# Recognizing the phage T7 inhibitor of dGTPase with an antibody Fv

A surface that mixes aromatic rings with charges of both signs poses a double problem: a binder has to cover the rings without stripping water from charged groups that it cannot pair. The inhibitor of dGTPase from Escherichia phage T7 presented such a site, formed mainly by strands and a connecting loop.

Target sequence: MGRLYSGNLAAFKAATNKLFQLDLAVIYDDWYDAYTRKDCIRLRIEDRSGNLIDTSTFYHHDEDVLFNMCTDWLNHMYDQLKDWK

Starting Fv: VH: QVQLVQSGAEVKKPGASVKVSCKGSGYGFKLDIVHWVRQAPGQRLEWIGEIDHKRDKTYYNQKFKGRVTLTVDISASTAYMELSSLRSEDTAVYYCARIGWDDETMEVDEVWGQGTLVTVSS VL: DVVMTQSPLSLPVTPGEPASISCRSSQSLQHFDGYNYLNWYLQKPGQSPQLLIYGASIRYSGVPDRFSGSGSGTDFTLKISRVEAEDVGVYYCMQNLQKPPTFGQGTKVEIK

The two are predicted to dock like this:
Amino acid sequence: MGRLYSGNLAAFKAATNKLFQLDLAVIYDDWYDAYTRKDCIRLRIEDRSGNLIDTSTFYHHDEDVLFNMCTDWLNHMYDQLKDWK
Amino acid sequence: QVQLVQSGAEVKKPGASVKVSCKGSGYGFKLDIVHWVRQAPGQRLEWIGEIDHKRDKTYYNQKFKGRVTLTVDISASTAYMELSSLRSEDTAVYYCARIGWDDETMEVDEVWGQGTLVTVSS
Amino acid sequence: DVVMTQSPLSLPVTPGEPASISCRSSQSLQHFDGYNYLNWYLQKPGQSPQLLIYGASIRYSGVPDRFSGSGSGTDFTLKISRVEAEDVGVYYCMQNLQKPPTFGQGTKVEIK
């Protein structure tokens, strides 16, 4: 099992829920890169109409660090976007 | 010594489907991650998709909008690409490429098939 | 999609002379870990592509040391220190930071 305890996943899910409450969708993609041997997660934030608000892509060897990177970015985006609404 | 051998050239009519095979061989061969790339005459290379059987993940270039299906047969060391609803613009050479990791040399191991010409004409 | 632009598109060379190929991306290919997600390929006449360089500067196993890659971010260069007859073909850069991976237009290197 290459993943730490569900705490990192729970924080990630909580961050996505905050954006959902702003009526924004978080689109998740993931893949593996053989050249670097890293896992990758790409996050896209879209509005109701499907317009891209922002996107970021993260690569890391450690799945828990990868989820933390994603969570930090989502929380940052929430802080920026909550005042827009 | 490790190689990928693709199925032979095909001629298809618009609206048909084509399924190209990509068989690996050689000592210690493993499919790993198989990519599919095409090259229309005089054009640049274009990525179609990839299949990572170990992680049960398949990723497609959205340009093909559900017309592509990638599969593998592990027991036959063979990857397949099926492209449906063919158009004349799909005329190209189709390549498979396996990208993996060689634990003995601690290096990337990339192998390409020889290519399969698919011609779509009325 | 990330747009990859190569220059020049045609490069006639004299054997023994150096050659240089430029590749520019529409967005940075450098991840915050410092890795540049940029590969170089050679497609010799009648053959499938072959990997030369990955990570912008890492030479693939078996590739002669006359090939070198450099650059970061959005600007990358492939250099051949002394071109040999076997080096003719079309050279492509490719980015693999974002899906879909995308290729440059190609640079045709030929003996003049």

Binder residues carry H: for the heavy chain or L: for the light chain, and target residues have no prefix. Numbering is sequential along each chain, not by an antibody scheme. All structures and binding effects here were computed rather than measured, and they may be mistaken. Each step tested one swap against the current lead, initially the starting Fv.

## Step 1. H:E50->I

The swap H:E50->I, in CDR-H2, left predicted affinity far lower. The glutamate had only grazed W31 and Y32, and isoleucine made no lasting target contact. Elsewhere, H:Y59 lost its hydrogen bond to D29 and its packing against W31, while H:I99 came away from A34. The glutamate may therefore have helped to position other interface residues.

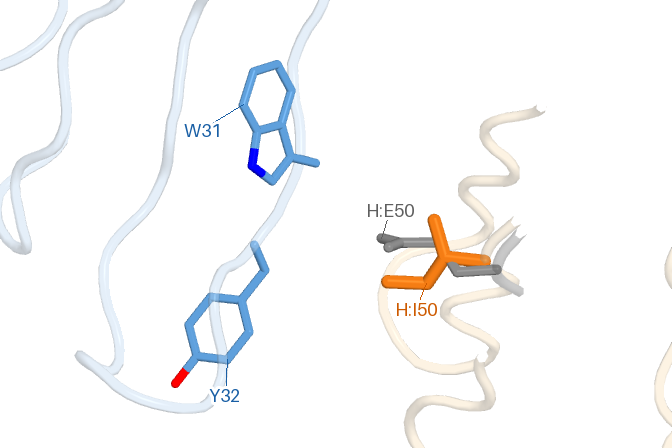
H:E50->I is shown with the old side chain in gray, the new one in orange, and target residues W31 and Y32 in blue. Throughout, dashed lines are the polar contacts of just the one model drawn; the text counts only contacts that most of the models share.

## Step 2. H:Y59->Q

With H:Y59->Q, also in CDR-H2, the Fv was predicted to bind worse. Tyrosine had hydrogen-bonded to D29 and R42 while lying against D29 and W31. Glutamine kept the D29 bond and reached the backbone of D30, but gave up the packing and the R42 bond. A flexible amide apparently could not replace a ring and hydroxyl acting together.

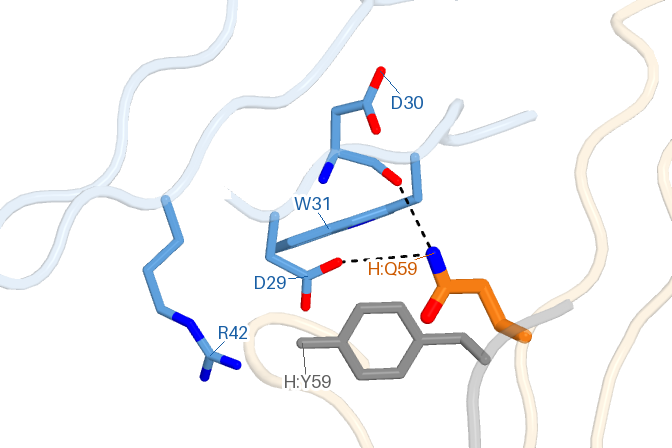
H:Y59->Q is shown with target residues D29, D30, W31 and R42.

## Step 3. L:H31->F

Predicted affinity was lower after L:H31->F in CDR-L1. Both rings rested against F58 and Y59, but phenylalanine lacked histidine's hydrogen bond to the Y59 backbone. Packing also lapsed between L:F32 and F58, H:I33 and Y32, and H:Y59 and W31. A larger, more hydrophobic ring here may have unsettled the wider fit.

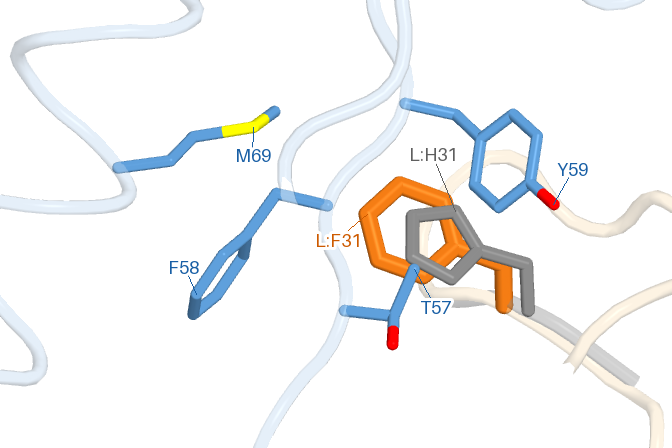
L:H31->F is shown with target residues T57, F58, Y59 and M69.

## Step 4. L:N96->R

The CDR-L3 variant L:N96->R was predicted to bind worse. Arginine turned asparagine's hydrogen bond with D33 into a salt bridge, added packing against Y35 and kept the backbone bond to Y59. However, H:I33 lost contact with Y32, as did L:F32 with F58. Accommodating a long, charged side chain may have cost more than the ion pair returned.

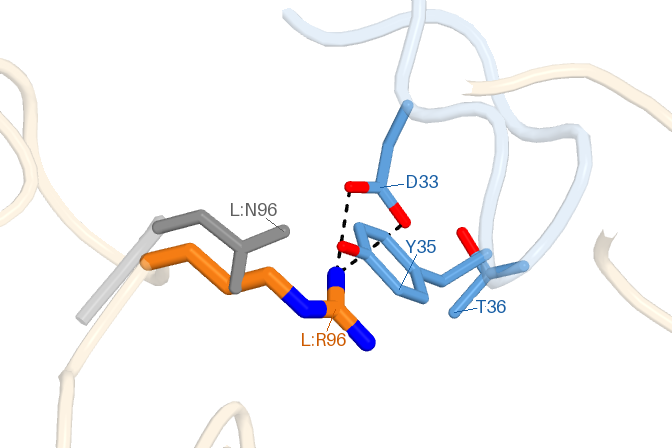
L:N96->R is shown with target residues D33, Y35 and T36.

## Step 5. L:N96->H

At the same position, L:N96->H gave higher predicted affinity and became the current lead. Histidine preserved both the hydrogen bond to D33 and the backbone bond to Y59, and its ring settled against Y35. No contacts were lost elsewhere, which suggested that a compact ring could add this packing without disturbing its surroundings.

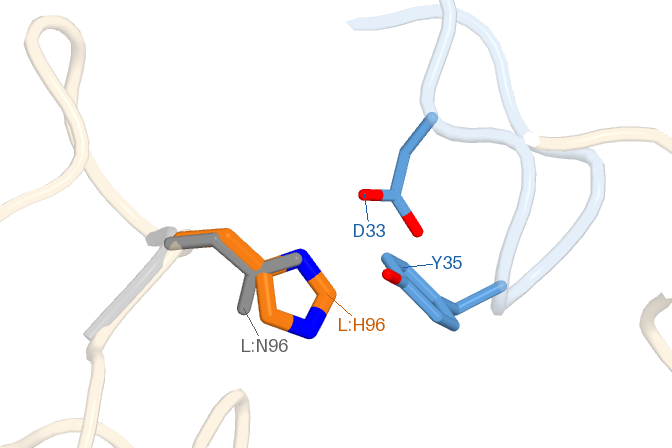
L:N96->H is shown with target residues D33 and Y35.

## Step 6. H:D103->E

Predicted affinity was about the same with H:D103->E in CDR-H3, and the swap was not kept. Both acids made only marginal contact with R37, so the extra methylene secured no steady ion pair. A new hydrogen bond from H:K57 to the D30 backbone brought no evident benefit.

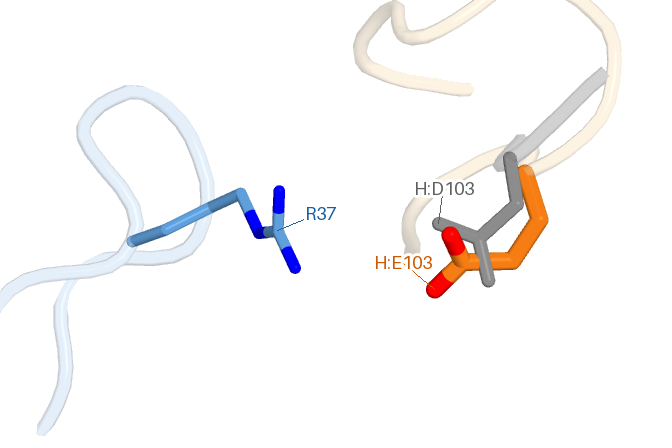
H:D103->E is shown with target residue R37.

## Step 7. L:H31->D

With L:H31->D, the Fv was predicted to bind better, and the swap joined L:H96 in the current lead. Aspartate gave up histidine's packing and backbone hydrogen bond at Y59 and formed a salt bridge with K38, a lysine already paired with L:D33. Nearby, L:Y37 gained contact with the target's D33. Matching the lysine's charge seemed to be worth more than the histidine's hold on Y59.

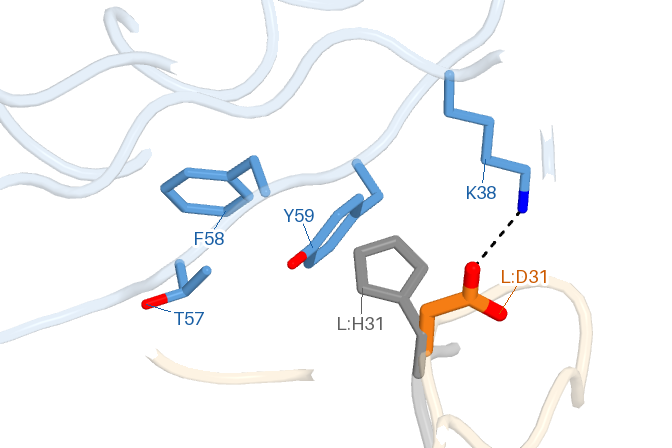
L:H31->D is shown with target residues K38, T57, F58 and Y59.

## Step 8. L:Y35->S

The CDR-L1 swap L:Y35->S left predicted affinity essentially unchanged and was set aside. Tyrosine's packing against T36 gave way to a serine hydrogen bond with K38. Among other shifts, H:D103 paired with R37 and L:Y37 bonded to T36, while L:Q98 lost its bond to R42. The gains and losses may have cancelled.

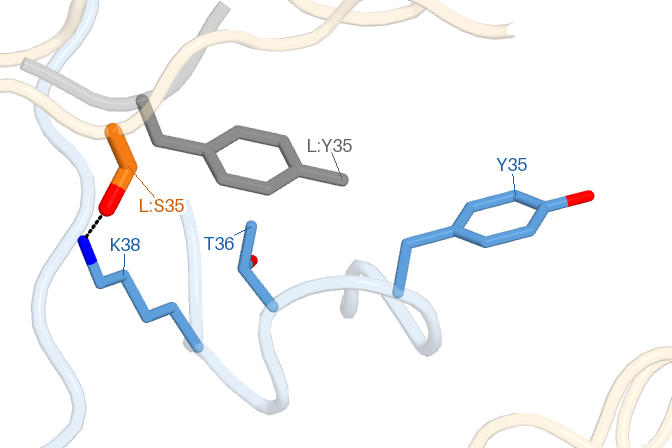
L:Y35->S is shown with target residues Y35, T36 and K38.

## Step 9. L:L97->F

Predicted affinity was higher after L:L97->F in CDR-L3, so the current lead now carried L:D31, L:H96 and L:F97. Phenylalanine retained leucine's packing and backbone hydrogen bond with Y59 and also covered T57. L:D31 came into contact with Y59, although H:K57 stopped packing against D30. The broad, flat ring plausibly suited this strand surface better than a branched aliphatic group.

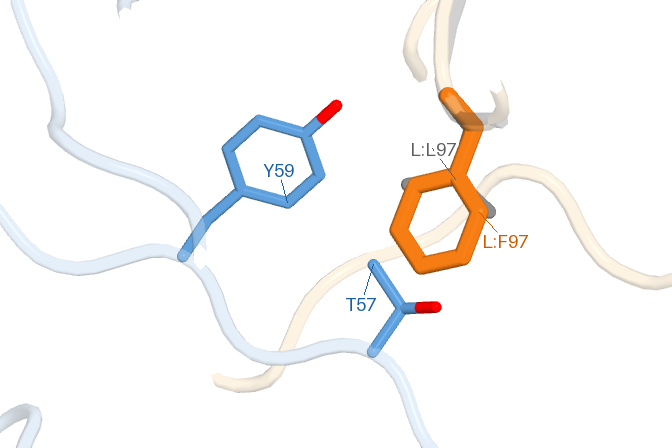
L:L97->F is shown with target residues T57 and Y59.

## Step 10. H:D52->I

For H:D52->I in CDR-H2, predicted affinity was probably lower, and the current lead stood. Aspartate had scarcely reached Y32, whereas isoleucine packed against it, and H:I33 and H:W101 gained contacts around Y32 and A34. Yet the salt bridge from H:K57 to D30 disappeared. The aspartate may have helped to organize its loop in a way that extra packing could not replace.

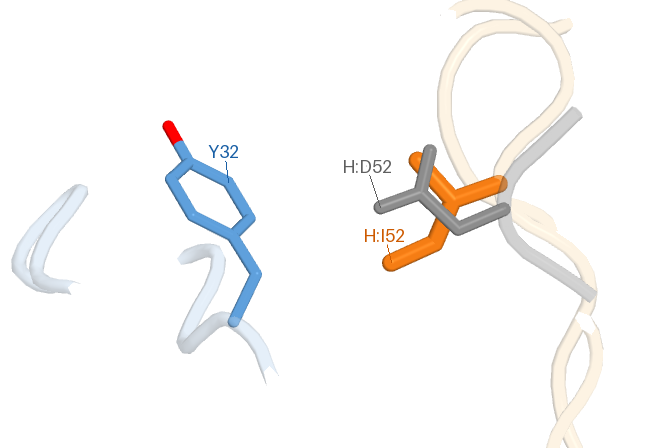
H:D52->I is shown with target residue Y32.

## Step 11. L:N39->F

The CDR-L1 variant L:N39->F was predicted to bind about as well as the current lead and was not adopted. Asparagine's hydrogen bond to Y35 was exchanged for ring packing. The bonds from L:Y41 to Y35 and from L:H96 to D33 also went, along with the contact between H:I33 and Y32. The new nonpolar contact perhaps offset these losses.

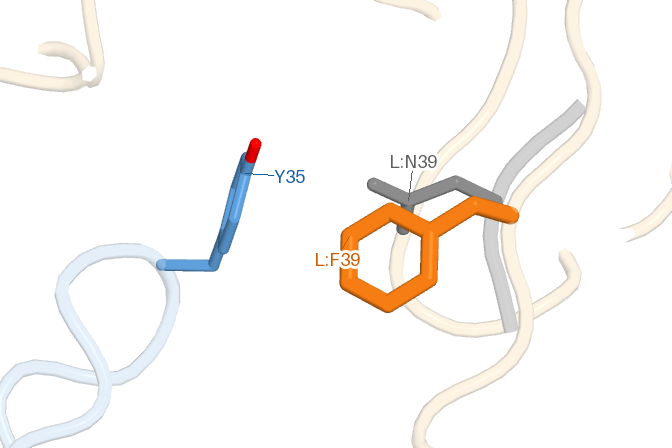
L:N39->F is shown with target residue Y35.

## Step 12. L:Y35->Q

L:Y35->Q made no clear difference to predicted affinity, so tyrosine stayed. Glutamine maintained the packing against T36 and added a hydrogen bond to K38, while neighboring residues gained contacts with F58, T36 and Y35. These additions did not explain the flat outcome, although a hydrogen bond often yields little when it replaces one to water.

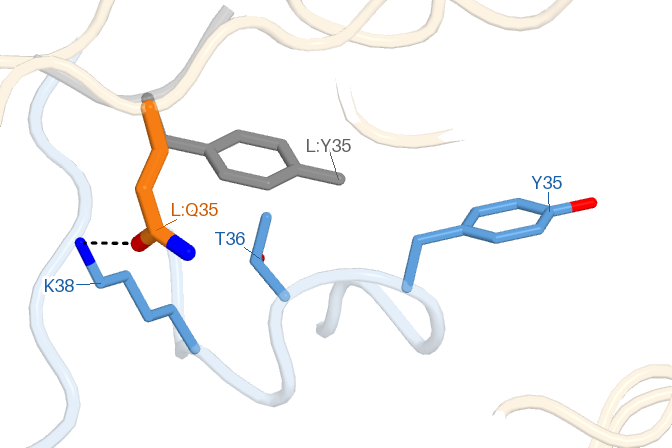
L:Y35->Q is shown with target residues Y35, T36 and K38.

## Step 13. L:D33->E

After L:D33->E in CDR-L1, predicted affinity held level and the current lead was retained. Either acid formed the salt bridge with K38, and the only other gain was packing between L:F32 and F58. The flexible lysine apparently accommodated both side-chain lengths.

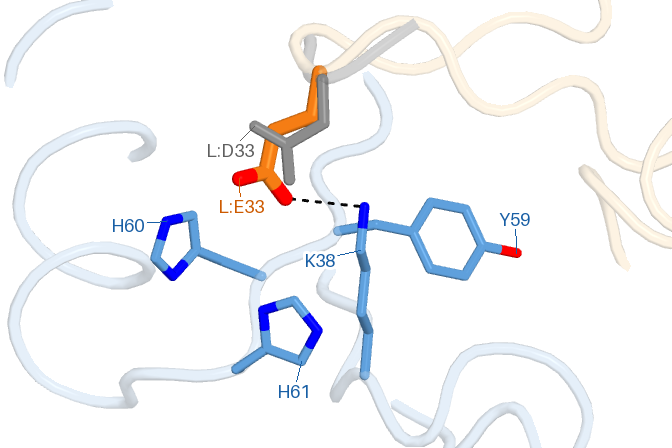
L:D33->E is shown with target residues K38, Y59, H60 and H61.

## Step 14. L:K99->W

With L:K99->W in CDR-L3, the Fv was predicted to bind far worse. Like lysine, tryptophan lay against W31 and bonded to R42 through its backbone, so the local contacts did not account for the drop. Farther away, H:K57 lost its salt bridge to D30, L:N39 its bond to Y35 and L:D31 its contact with Y59, while new heavy-chain contacts formed with A34, Y35 and R37. The bulky indole may have shifted how the whole Fv sat.

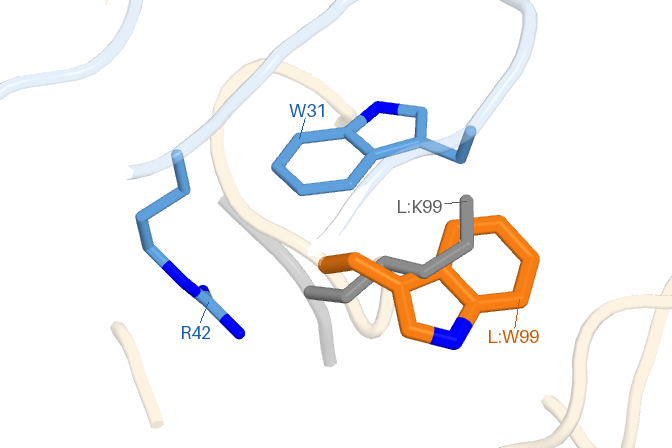
L:K99->W is shown with target residues W31 and R42.

## Step 15. L:D31->W

Predicted affinity was much lower for L:D31->W. Tryptophan spread across F58, Y59 and M69 and hydrogen-bonded to the Y59 backbone, but this position's salt bridge with K38 was gone. So were the packing of L:F32 against M69, that of L:F97 against T57, and the bond from L:Q98 to R42. Together with steps 3 and 7, this suggested that a small acid suited the position and that large rings displaced their neighbors.

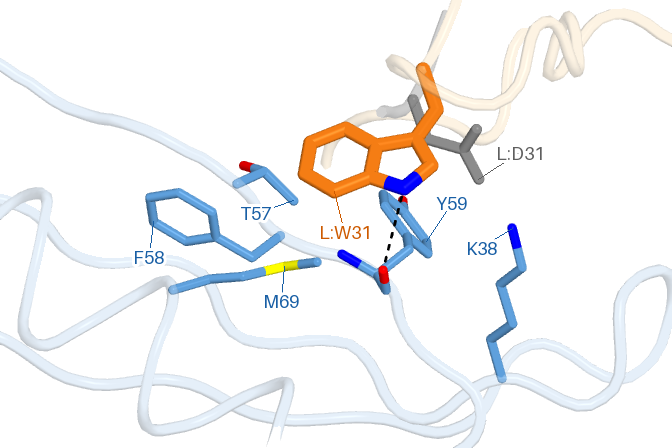
L:D31->W is shown with target residues K38, T57, F58, Y59 and M69.

## Step 16. H:E110->A

The CDR-H3 swap H:E110->A had little effect on predicted affinity and was not carried forward. Glutamate's hydrogen bond to Y35 vanished, as did the one from L:Y41, and alanine found no stable contact of its own. L:N39 gained packing against Y35. As in step 11, that tyrosine seemed not to need all of its polar partners.

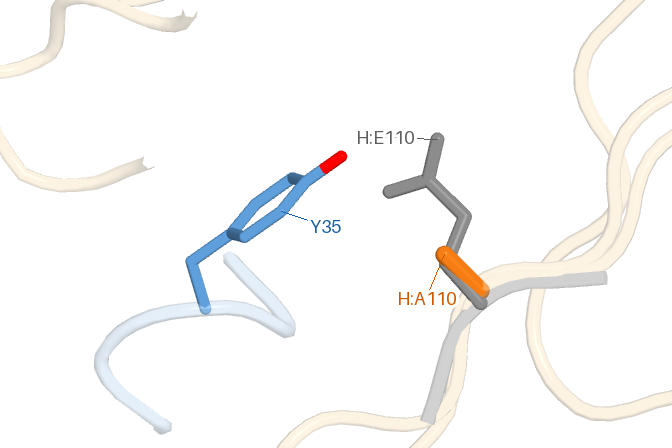
H:E110->A is shown with target residue Y35.

## Step 17. L:H96->Y

The L:H96->Y variant was predicted to bind about equally well, and histidine remained. Tyrosine kept the packing against Y35 and the backbone bond to Y59, but leaned on D33 instead of hydrogen-bonding to it. A ring beside Y35 thus appeared more important than the bond to D33.

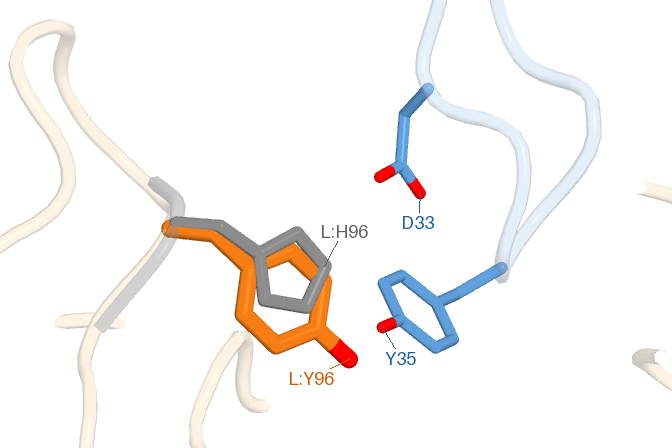
L:H96->Y is shown with target residues D33 and Y35.

## Step 18. L:H96->R

L:H96->R resulted in lower predicted affinity. Arginine still touched Y35 and held the backbone bond to Y59, but it lost the hydrogen bond to D33 and this time formed no salt bridge. L:Y41 also lost its bond to Y35, and L:D31 its contact with Y59. Since arginine fared worse both with and without the ion pair, its shape or the cost of burying its charge was the likelier obstacle.

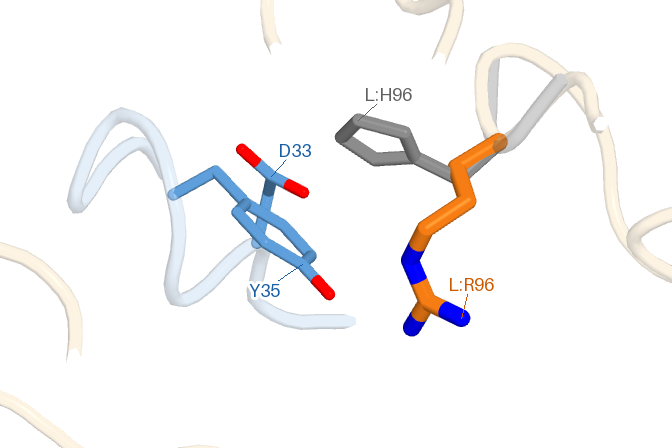
L:H96->R is shown with target residues D33 and Y35.

## Step 19. L:Q98->E

Predicted affinity barely moved with L:Q98->E in CDR-L3, and glutamine was kept. Glutamate preserved the hydrogen bond to T57 and converted the one with R42 into a salt bridge. The added attraction may have been balanced by the greater cost of removing water from a carboxylate.

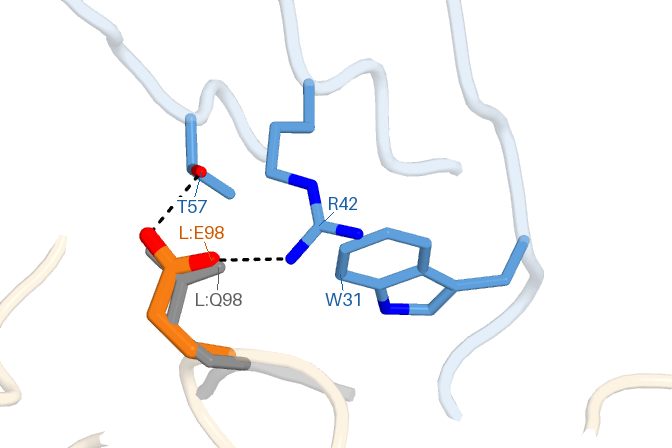
L:Q98->E is shown with target residues W31, R42 and T57.

## The final design

The best design of the series combined L:H31->D, L:N96->H and L:L97->F with an unchanged heavy chain. It was predicted to bind far better than the starting Fv, and its interface was modelled with confidence.

Final Fv: VH: QVQLVQSGAEVKKPGASVKVSCKGSGYGFKLDIVHWVRQAPGQRLEWIGEIDHKRDKTYYNQKFKGRVTLTVDISASTAYMELSSLRSEDTAVYYCARIGWDDETMEVDEVWGQGTLVTVSS VL: DVVMTQSPLSLPVTPGEPASISCRSSQSLQDFDGYNYLNWYLQKPGQSPQLLIYGASIRYSGVPDRFSGSGSGTDFTLKISRVEAEDVGVYYCMQHFQKPPTFGQGTKVEIK

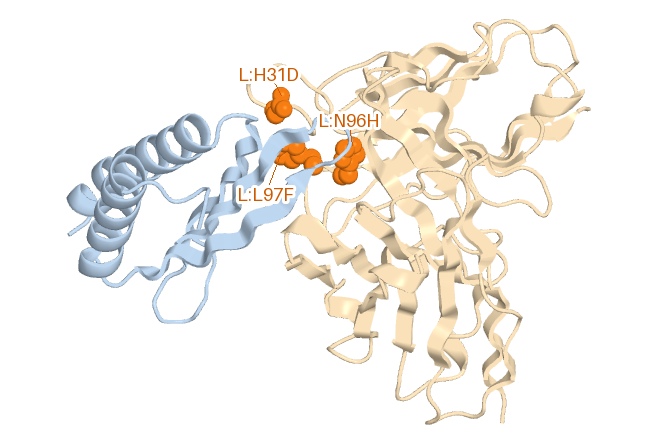
The final complex is shown with the target in pale blue, the binder in pale orange, and the side chains that differ from the start as orange spheres.

## What this target wants from a binder

The predictions favored acids facing K38, with aspartate at L:31 and either aspartate or glutamate at L:33. They also favored rings in CDR-L3: histidine or tyrosine at L:96 against Y35, and phenylalanine at L:97 across T57 and Y59. Around W31, they favored retaining H:Y59, L:K99 and H:E50, even though the last made little direct contact.

In the modelled complex, Y35 lay among H:I99, H:V108 and L:Y54, none of which was varied, while its individual hydrogen bonds appeared dispensable. The swaps tried at L:35, L:39, L:98, H:103 and H:110 were tolerated without predicted gain.

The predictions disfavored phenylalanine or tryptophan at L:31, tryptophan at L:99, arginine at L:96, glutamine at H:59, and isoleucine in place of the acid at H:50 and probably H:52. Overall, they favored side chains that matched the local charge or shape while leaving the surrounding contacts largely intact.